# Side-chain substitutions in an antibody Fv directed at a Treponema DUF7683 domain

A tyrosine, the second of an adjacent pair in a loop, lay at the heart of the site examined here. The target was a DUF7683 domain-containing protein from Treponema, possibly represented by only one domain, and the binder was an antibody Fv. All structures were predicted by computation, and all effects were assessed at the modelled interface rather than measured.

Target sequence: MLERSITIFDNKTELLIKEIVITPNFSLLKKKYKEELNTDPLLYYEYEIKKDDVEFYKKLIDIDFEFDKYSYFLSCSEVK

Starting design: VH: EVKLLESGPGLVAPSESLSITCTISGFSPRTLGVSWIRQPPGKGLEWLGVIATPRLILFNSLFKSRLSITRDNSKSQVFLEMDSLQTDDTAMYYCAKLQDPGGKTYWGQGTSVTVSS VL: EIVMTQSPKFMSTSIGDRVNITCKATQNVEKYVTWYQQKPGQSPQALIFLASKRYTGVPARFTGSGSGTDFTLTINNVKSEDLADYFCLQYLDSEHTFGSGTKLEIK

Backbone model:
């Protein structure tokens, strides 16, 4: 079973500090990441969430992005 | 600029384990799906697996029971481990970034591994 | 596991010729095929992705075609620098597979 999340890392320590499970409609992800589909058709890889991506992700999750302190990634995990 | 470099043991005795390190520069290891590929002498390419995320690691089903792929983001390194090597595991081993649409793929130069008594 | 059967295994050709290399998949892989070139003593380099799209810097004489199970790499106007091994790769899902390879020699 696959699970998608936003992973949040401290910029100084590079340690994972939080992981927030999301349940996005996959067709919305495919529209967002249409160029990445060319080489990652299942969107299995990690993609950094940058300032230009904030509007998309605020529709999925209620979070205040603090890019000066943290780095944020779309991630995918295998879960039993 | 993205660079990958493999470092391995060169020679391994039969039934022993192999450990190869892929050192990465020019991008964050967290945004890197690192694939492992090998090529036996005079033969074709074999896809071994990929670490797409820390918790999503995919393997060639023929090698799955012998392979482990892990990542250390603090060192910008990805590791391939293979158990129970035999002489037909002799090959050039590559790490590569294959998920850059429209750009290019990035391959290490390869590291040669010989399995011999 | 999706098997990619590549043919021919070996081809000898002349400069200026047109060469076709094929891959056949045991299952529908849609358009998710990459073609690689490996020159002697070098790591592989990608030529084509999504069955037909050239990577940046790849000469126009390399073209890819096909979808589903049948894929072709065409090299028009073969040049001496095209001496290499060529491989297809399917990447539709979680287990990727290379074709068996084609060695191209130039007379």
């Amino acid at each position: 079973m696959l699970e998608r999340s936003i992973t949040i890392f401290d910029n100084k320590t590079e340690l994972l500090i939080k992981e927030i499970v999301i349940t996005p409609n996959f067709s919305l992800l495919k529209k967002k990441y249409k160029e990445e589909l060319n080489t990652d058709p299942l969107l299995y890889y990690e993609y950094e969430i940058k300032k230009d991506d904030v509007e998309f992700y605020k529709k999925l999750i209620d979070i205040d992005f603090e890019f000066d302190k943290y780095s944020y990634f779309l991630s995918c995990s295998e879960v039993k | 600029e993205v660079k990958l470099l493999e470092s391995g043991p060169g020679l391994v005795a039969p039934s022993e384990s192999l450990s190869i390190t892929c050192t990465i520069s020019g991008f964050s290891p967290r945004t890197l799906g690192v694939s492992w590929i090998r090529q036996p002498p005079g033969k074709g390419l074999e896809w071994l697996g990929v670490i797409a995320t820390p918790r999503l690691i995919l393997f060639n089903s023929l090698f799955k029971s012998r392979l482990s792929i892990t990542r250390d983001n603090s060192k910008s390194q990805v590791f391939l481990e293979m158990d129970s090597l035999q002489t037909d595991d002799t090959a050039m081993y590559y790490c590569a970034k294959l998920q850059d649409p429209g750009g290019k793929t990035y391959w290490g130069q390869g590291t040669s591994v010989t399995v011999s008594s | 596991e999706i098997v990619m059967t590549q043919s021919p295994k070996f081809m000898s050709t002349s400069i200026g010729d047109r060469v076709n290399i094929t891959c056949k998949a045991t299952q529908n892989v849609e358009k998710y095929v990459t073609w690689y070139q490996q020159k002697p003593g070098q790591s592989p380099q990608a030529l084509i992705f999504l069955a037909s799209k050239r990577y940046t810097g790849v000469p126009a004489r390399f073209t890819g075609s096909g979808s589903g199970t049948d894929f072709t790499l065409t090299i028009n106007n073969v040049k001496s620098e095209d001496l290499a091994d060529y491989f297809c790769l399917q990447y539709l899902d979680s287990e990727h597979t290379f074709g068996s390879g084609t060695k191209l020699e130039i007379k």

Numbering runs sequentially along each chain rather than by an antibody scheme. Binder residues are marked VH or VL, and all others belong to the target.

In the starting model, VH CDR-H2 covered the loop bearing Tyr44, Tyr45 and Glu46 and reached the strand from Cys76 to Glu78. CDR-H1 lay against Phe9 and Phe73, while VL met Asn38 and Thr39 in a helix and Pro41 just beyond it. Each step altered the incumbent, the best design up to that point, and was compared with it.

## Step 1: VL Leu92 to Arg

VL Leu92, in CDR-L3, only grazed Pro41 and Leu42. With arginine in its place, predicted affinity was essentially unchanged, and the starting design remained the incumbent. The new side chain was equally peripheral, apparently engaging too little of the target for its charge to matter.

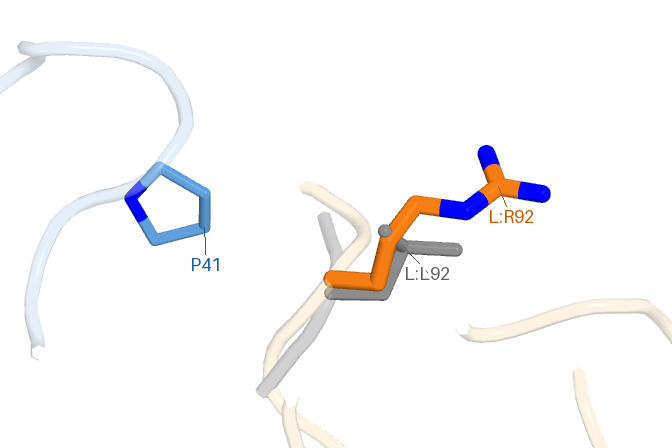
VL Leu92 to Arg beside Pro41, with the old side chain in gray, the new one in orange and target residues in blue. The close-ups each come from a single predicted structure, whose polar contacts are dashed; the text goes by what most predictions agree on, which may be fewer bonds.

## Step 2: VH Pro29 to Asp, Pro54 to Ala and Arg55 to Gly

VH Pro29 had no stable contact, and VH Pro54 brushed Glu46. VH Arg55 formed a salt bridge with Glu19, packed and hydrogen-bonded against Ser77, and made a main-chain hydrogen bond with Glu78.

Predicted affinity fell steeply, and the variant was discarded. It could not be placed reliably on the target. Removing the arginine while loosening CDR-H2 was a plausible cause, although the three substitutions could not be separated.

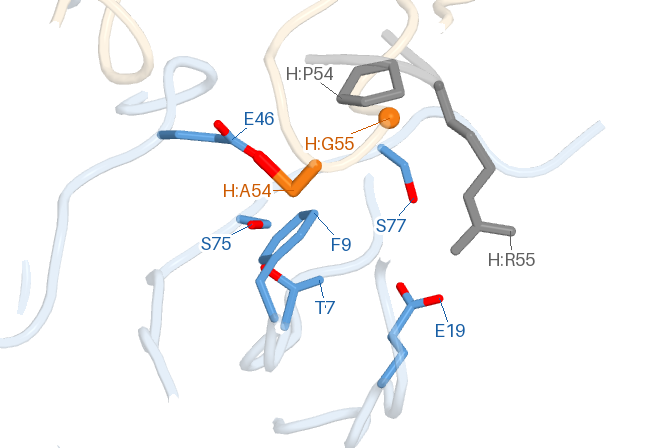
VH Arg55 to Gly and Pro54 to Ala, with target residues including Glu19, Glu46 and Ser77.

## Step 3: VH Thr31 to Ile, VH Thr53 to Ile and VL Tyr55 to Asn

VH Thr31 rested on Phe73. VH Thr53 lay against Glu46 and Cys76 and hydrogen-bonded to the Cys76 backbone, whereas VL Tyr55 scarcely reached Thr39.

The combination was computed to be strongly unfavorable and was dropped. No dependable binding geometry emerged. Isoleucine is larger than threonine and lacks its hydroxyl, so crowding or a lost hydrogen bond at VH 53 may have contributed, but no single substitution could be blamed.

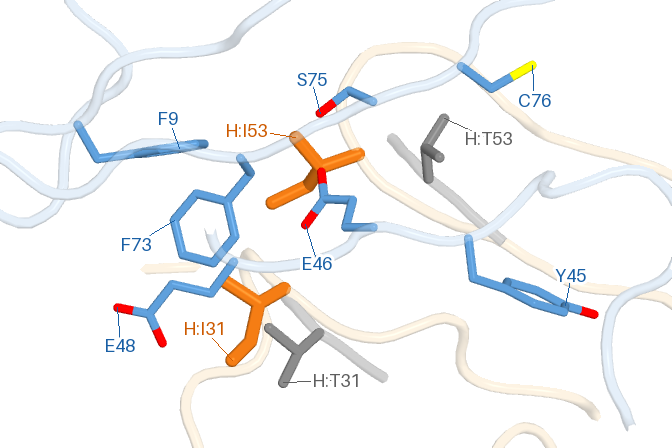
VH Thr53 to Ile and Thr31 to Ile, with target residues including Glu46, Phe73 and Cys76.

## Step 4: VH Val50 to Ile

VH Val50, at the base of CDR-H2, sat against Tyr45. Predicted affinity was lower with isoleucine, so valine stayed. VH Ile50 still met Tyr45, but VH Ala52 lost its contact with Tyr44, and the framework residue VH Arg71 lost its salt bridge to Glu46. One extra methylene group had probably displaced a closely fitted loop.

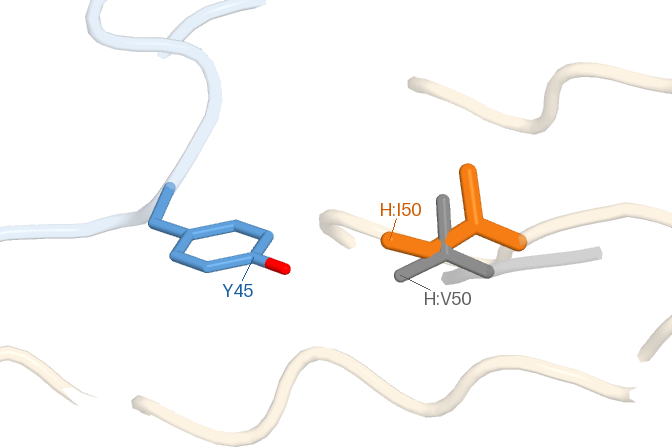
VH Val50 to Ile next to Tyr45.

## Step 5: VH Arg55 to Thr

This step changed only VH Arg55, the partner of Glu19, Ser77 and Glu78. Predicted affinity fell, and the incumbent stood. Threonine kept a hydrogen bond to Ser77 but gave up the other interactions, and VH Thr31 parted from Phe73. A short, neutral side chain could not pair with Glu19, suggesting that arginine's reach and charge helped secure this edge of the interface.

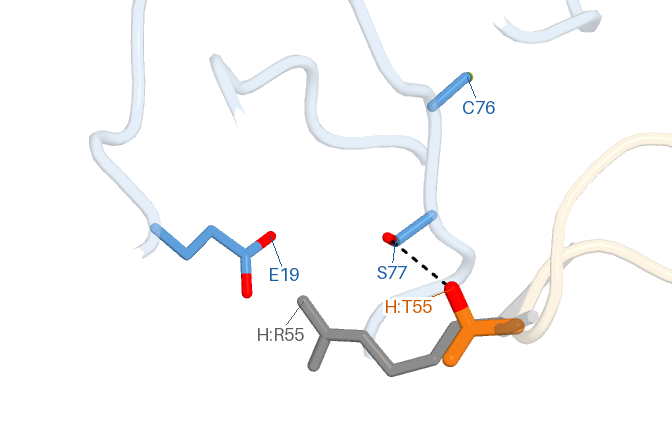
VH Arg55 to Thr, with Glu19, Cys76 and Ser77.

## Step 6: VH Pro29 to Arg

VH Pro29, in CDR-H1, made no persistent contact with the target. Replacing it with arginine raised predicted affinity, and the variant became the incumbent. VH Arg29 formed a salt bridge with Glu14, in a target loop. The gain most likely came from recruiting this acidic residue through a position that had no contact to lose.

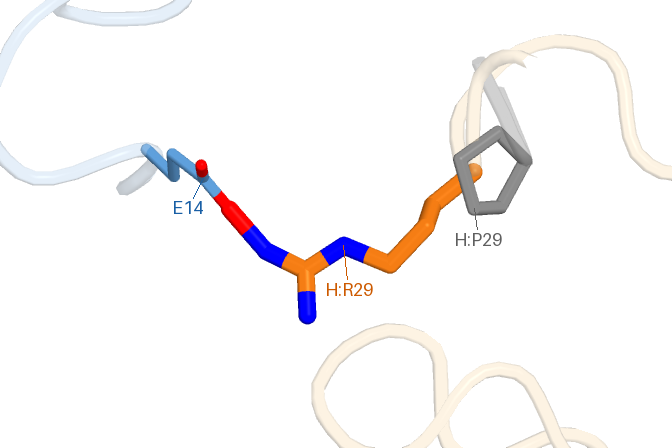
VH Pro29 to Arg near Glu14.

## Step 7: VH Arg29 to Asn, VH Arg30 to Met and VL Tyr32 to Val

In the incumbent, VH Arg29 paired with Glu14, while VH Arg30 lay across Phe9 and Phe73 and hydrogen-bonded to the Glu14 backbone. VL Tyr32 rested on Pro41.

Predicted affinity was far lower, and none of the substitutions was kept. The model left the binder's position uncertain. Removing the CDR-H1 charges while shrinking the aromatic partner of Pro41 may have weakened both sides of the interface at once.

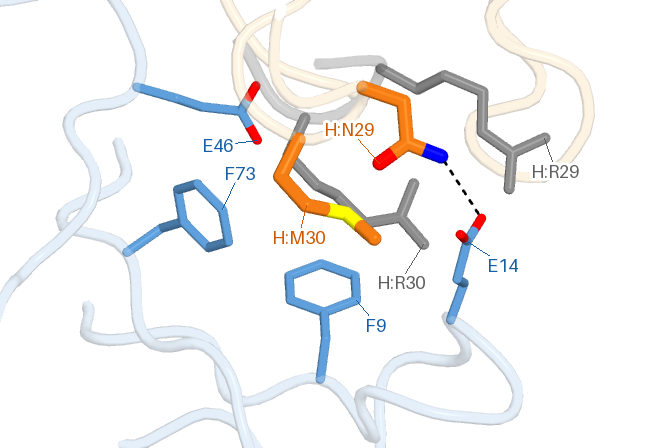
VH Arg30 to Met and Arg29 to Asn, with Phe9, Glu14, Glu46 and Phe73.

## Step 8: VH Ser35 to Asp

VH Ser35 lay just within reach of Tyr45. Aspartate was computed to be unfavorable and was rejected, even though it formed a hydrogen bond with that tyrosine. A carboxylate is costly to withdraw from water, and the new bond probably failed to repay that cost in a sheltered position.

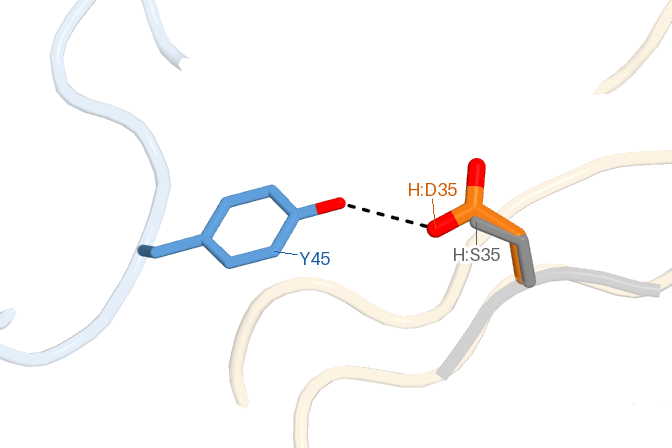
VH Ser35 to Asp beside Tyr45.

## Step 9: VL Asp93 to Ser

VL Asp93, in CDR-L3, made glancing contact with Leu42. Serine left predicted affinity about level, and the incumbent was retained. The contact stayed marginal, which suggested that the charge here mattered little to the interface.

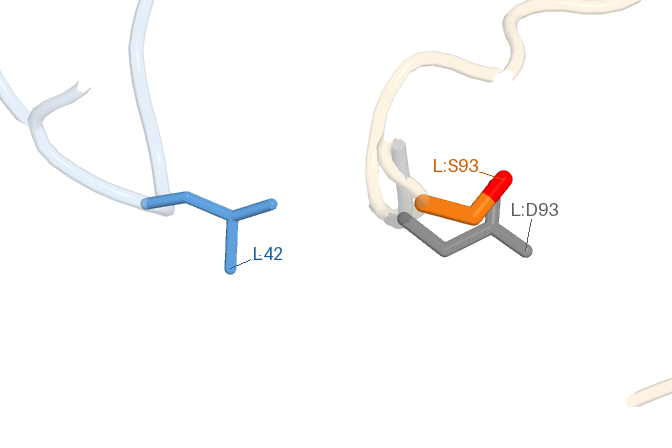
VL Asp93 to Ser near Leu42.

## Step 10: VH Leu98 to Pro

VH Leu98, in CDR-H3, only skirted Thr39. Predicted affinity rose with proline, and this variant became the incumbent.

VH Pro98 packed against Tyr45, and VH Val50 recovered a contact with that ring that had lapsed in the preceding incumbent. VH Gln99 left Tyr45 and made a backbone hydrogen bond to Thr39. Proline pairs well with aromatic rings and restricts the main chain, so both packing and loop shape may have helped.

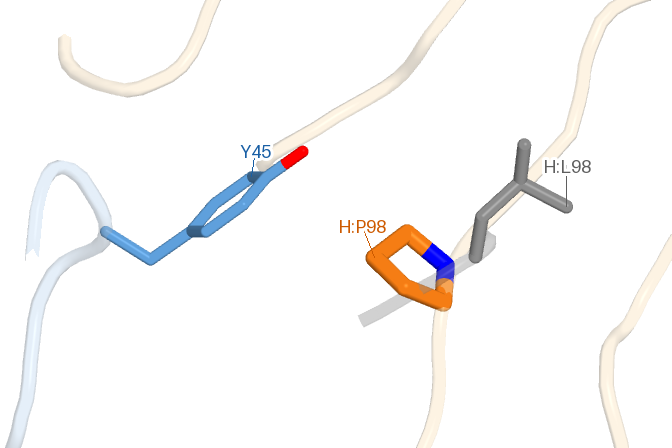
VH Leu98 to Pro beside Tyr45.

## Step 11: VH Pro54 to Asp, VH Pro101 to Tyr and VL Leu92 to Val

All three original residues were peripheral: VH Pro54 near Glu46, VH Pro101 near Glu35 and Thr39, and VL Leu92 near Pro41 and Leu42. Predicted affinity hardly moved, and the set was not adopted.

Neither new VH residue held a contact, and VL Val92 remained marginal. VH Gln99 exchanged its backbone hydrogen bond for side-chain bonds to Thr39 and Tyr47 and returned to Tyr45, while VH Arg30 lost packing against Glu14. These shifts may have roughly cancelled.

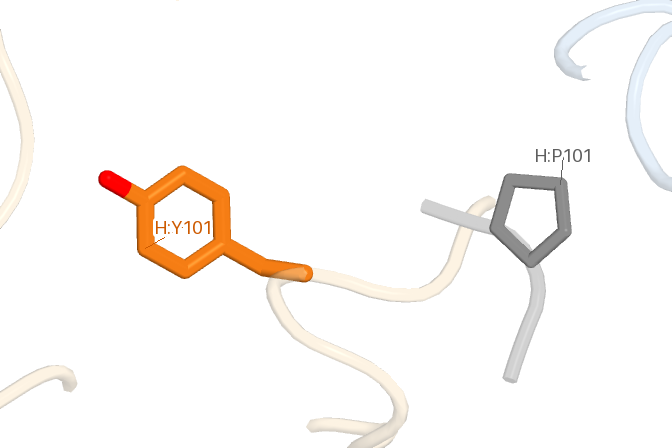
VH Pro101 to Tyr, with the old binder superimposed on the new pose and no target residue close enough to be drawn.

## Step 12: VH Leu56 to Arg

VH Leu56, in CDR-H2, nestled against Tyr44 and Cys76. Arginine caused a large fall in predicted affinity and was discarded. No credible arrangement of the complex was obtained. Because this substitution was made alone, it pointed directly to this position, where a long, charged side chain probably could not replace leucine on a nonpolar patch, despite the glutamates nearby.

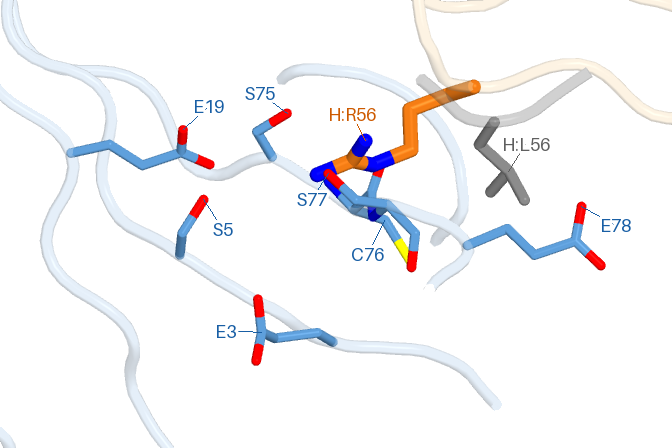
VH Leu56 to Arg, with the variant superimposed on the earlier design's pose and target residues including Glu19, Cys76 and Glu78.

## Step 13: VH Gly103 to Asn, VL Leu50 to Ile and VL Leu92 to Arg

VH Gly103 had no lasting target contact, VL Leu50 lay against Asn38, and VL Leu92 brushed Pro41 and Leu42. Together the substitutions were computed to be favorable, and all three passed into the new incumbent.

The contacts did not explain the gain: VL Ile50 still met Asn38, VL Arg92 stayed peripheral, and VH Asn103 remained off the target. VL Arg92 had been neutral alone in step 1, though in a different background, so the credit could not be assigned.

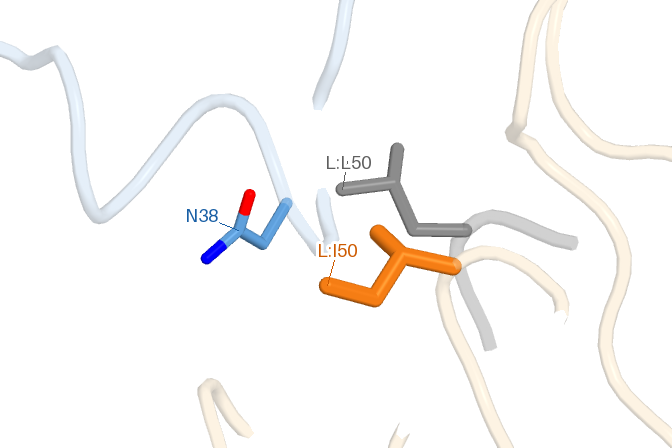
VL Leu50 to Ile next to Asn38.

## Step 14: VH Pro101 to Lys

VH Pro101 lay at the fringe of Glu35 and Thr39. With lysine, predicted affinity was much the same, and proline was kept. VH Lys101 did form a salt bridge with Glu36, but an ion pair at the rim competes with water and may have yielded little net benefit.

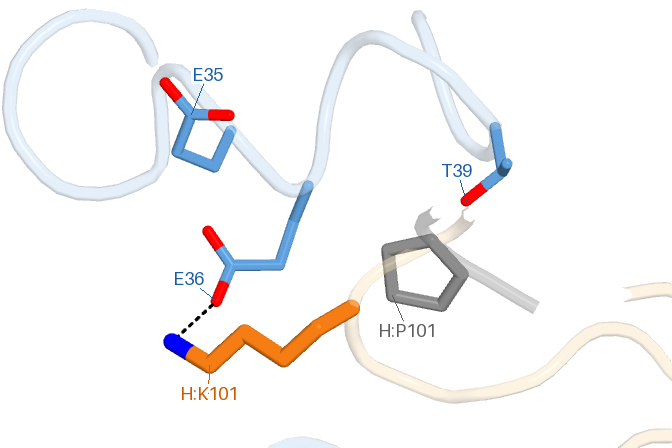
VH Pro101 to Lys, with Glu35, Glu36 and Thr39.

## Step 15: VL Asp93 to Ser

VL Asp93, still only skimming Leu42, was replaced with serine in the newer background. Predicted affinity showed no appreciable change, and the incumbent stood. Serine again made only fleeting contact with Leu42, consistent with a tolerant position.

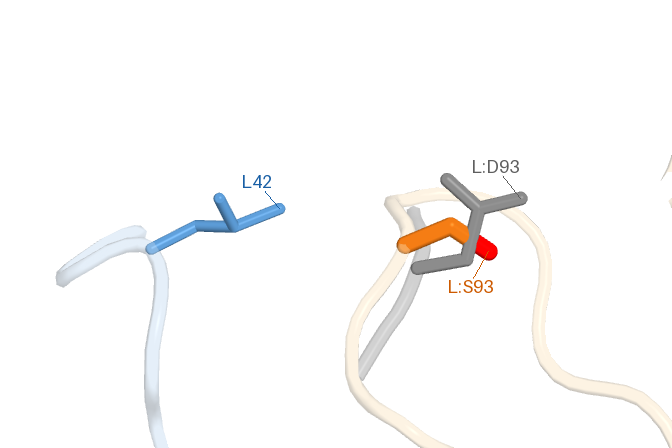
VL Asp93 to Ser alongside Leu42.

## Step 16: VH Thr53 to Ser, Arg55 to Ser and Pro98 to Arg

VH Thr53 contacted Glu46 and Cys76, VH Arg55 engaged Glu19, Ser77 and Glu78, and VH Pro98 rested on Tyr45. The variant had lower predicted affinity and was set aside.

VH Ser53 kept the hydrogen bond to the Cys76 backbone but lost its packing. VH Ser55 still met Ser77 and the Glu78 main chain, without the Glu19 salt bridge or the Ser77 hydrogen bond. VH Arg98 packed against Thr39 and Tyr45 and hydrogen-bonded to Thr39 and Tyr47. Elsewhere, VH Leu32 reached Glu46, but the contacts of VH Thr31 with Phe73 and VH Arg71 with Glu46 disappeared. The losses apparently outweighed the gains, in keeping with step 5, although the individual effects were unresolved.

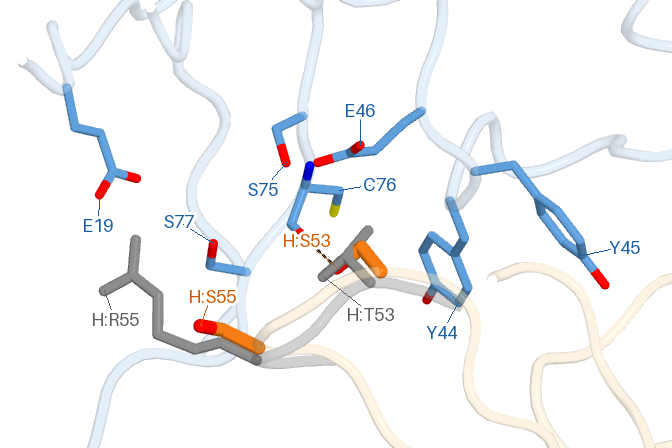
VH Thr53 to Ser and Arg55 to Ser, with target residues including Glu19, Glu46, Cys76 and Ser77.

## The final design

The best design was the incumbent established in step 13. It carried VH Pro29 to Arg, Leu98 to Pro and Gly103 to Asn, together with VL Leu50 to Ile and Leu92 to Arg. Its predicted affinity was far higher than that of the starting design, and its interface was modelled with confidence.

Final design: VH: EVKLLESGPGLVAPSESLSITCTISGFSRRTLGVSWIRQPPGKGLEWLGVIATPRLILFNSLFKSRLSITRDNSKSQVFLEMDSLQTDDTAMYYCAKPQDPGNKTYWGQGTSVTVSS VL: EIVMTQSPKFMSTSIGDRVNITCKATQNVEKYVTWYQQKPGQSPQALIFIASKRYTGVPARFTGSGSGTDFTLTINNVKSEDLADYFCLQYRDSEHTFGSGTKLEIK

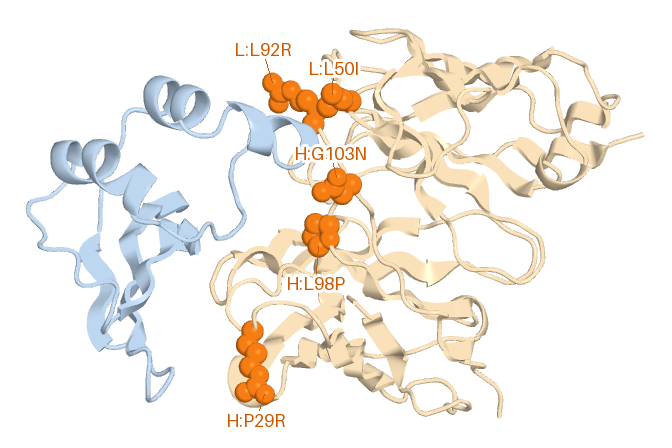
The final complex, with the target in pale blue, the binder in pale orange and side chains that differ from the start as orange spheres.

## What the predictions favored at this site

The predictions favored compact, nonpolar side chains around the paired tyrosines: VH Val50, Ala52 and Pro98 against Tyr45, and VH Leu56 and Leu58 against Tyr44. Around this core they favored arginines that reached glutamates, with VH Arg29 paired to Glu14, VH Arg55 to Glu19 and VH Arg71 to Glu46.

The best model also retained VH Thr53 at the Cys76 backbone, VH Arg30 and Thr31 over Phe73, and VL Tyr32, Phe49, Ile50 and Tyr91 along the stretch from Asn38 to Pro41, although none was tested alone. VL 92, VL 93 and VH 101 tolerated the alternatives tried.

The changes to avoid, according to the predictions, were extra bulk at VH 50, a carboxylate at VH 35, a short neutral residue at VH 55 and, most clearly, arginine at VH 56. A new hydrogen bond or salt bridge did not by itself ensure higher predicted affinity, and the best design added its new contacts while keeping the close fit around Tyr44 and Tyr45.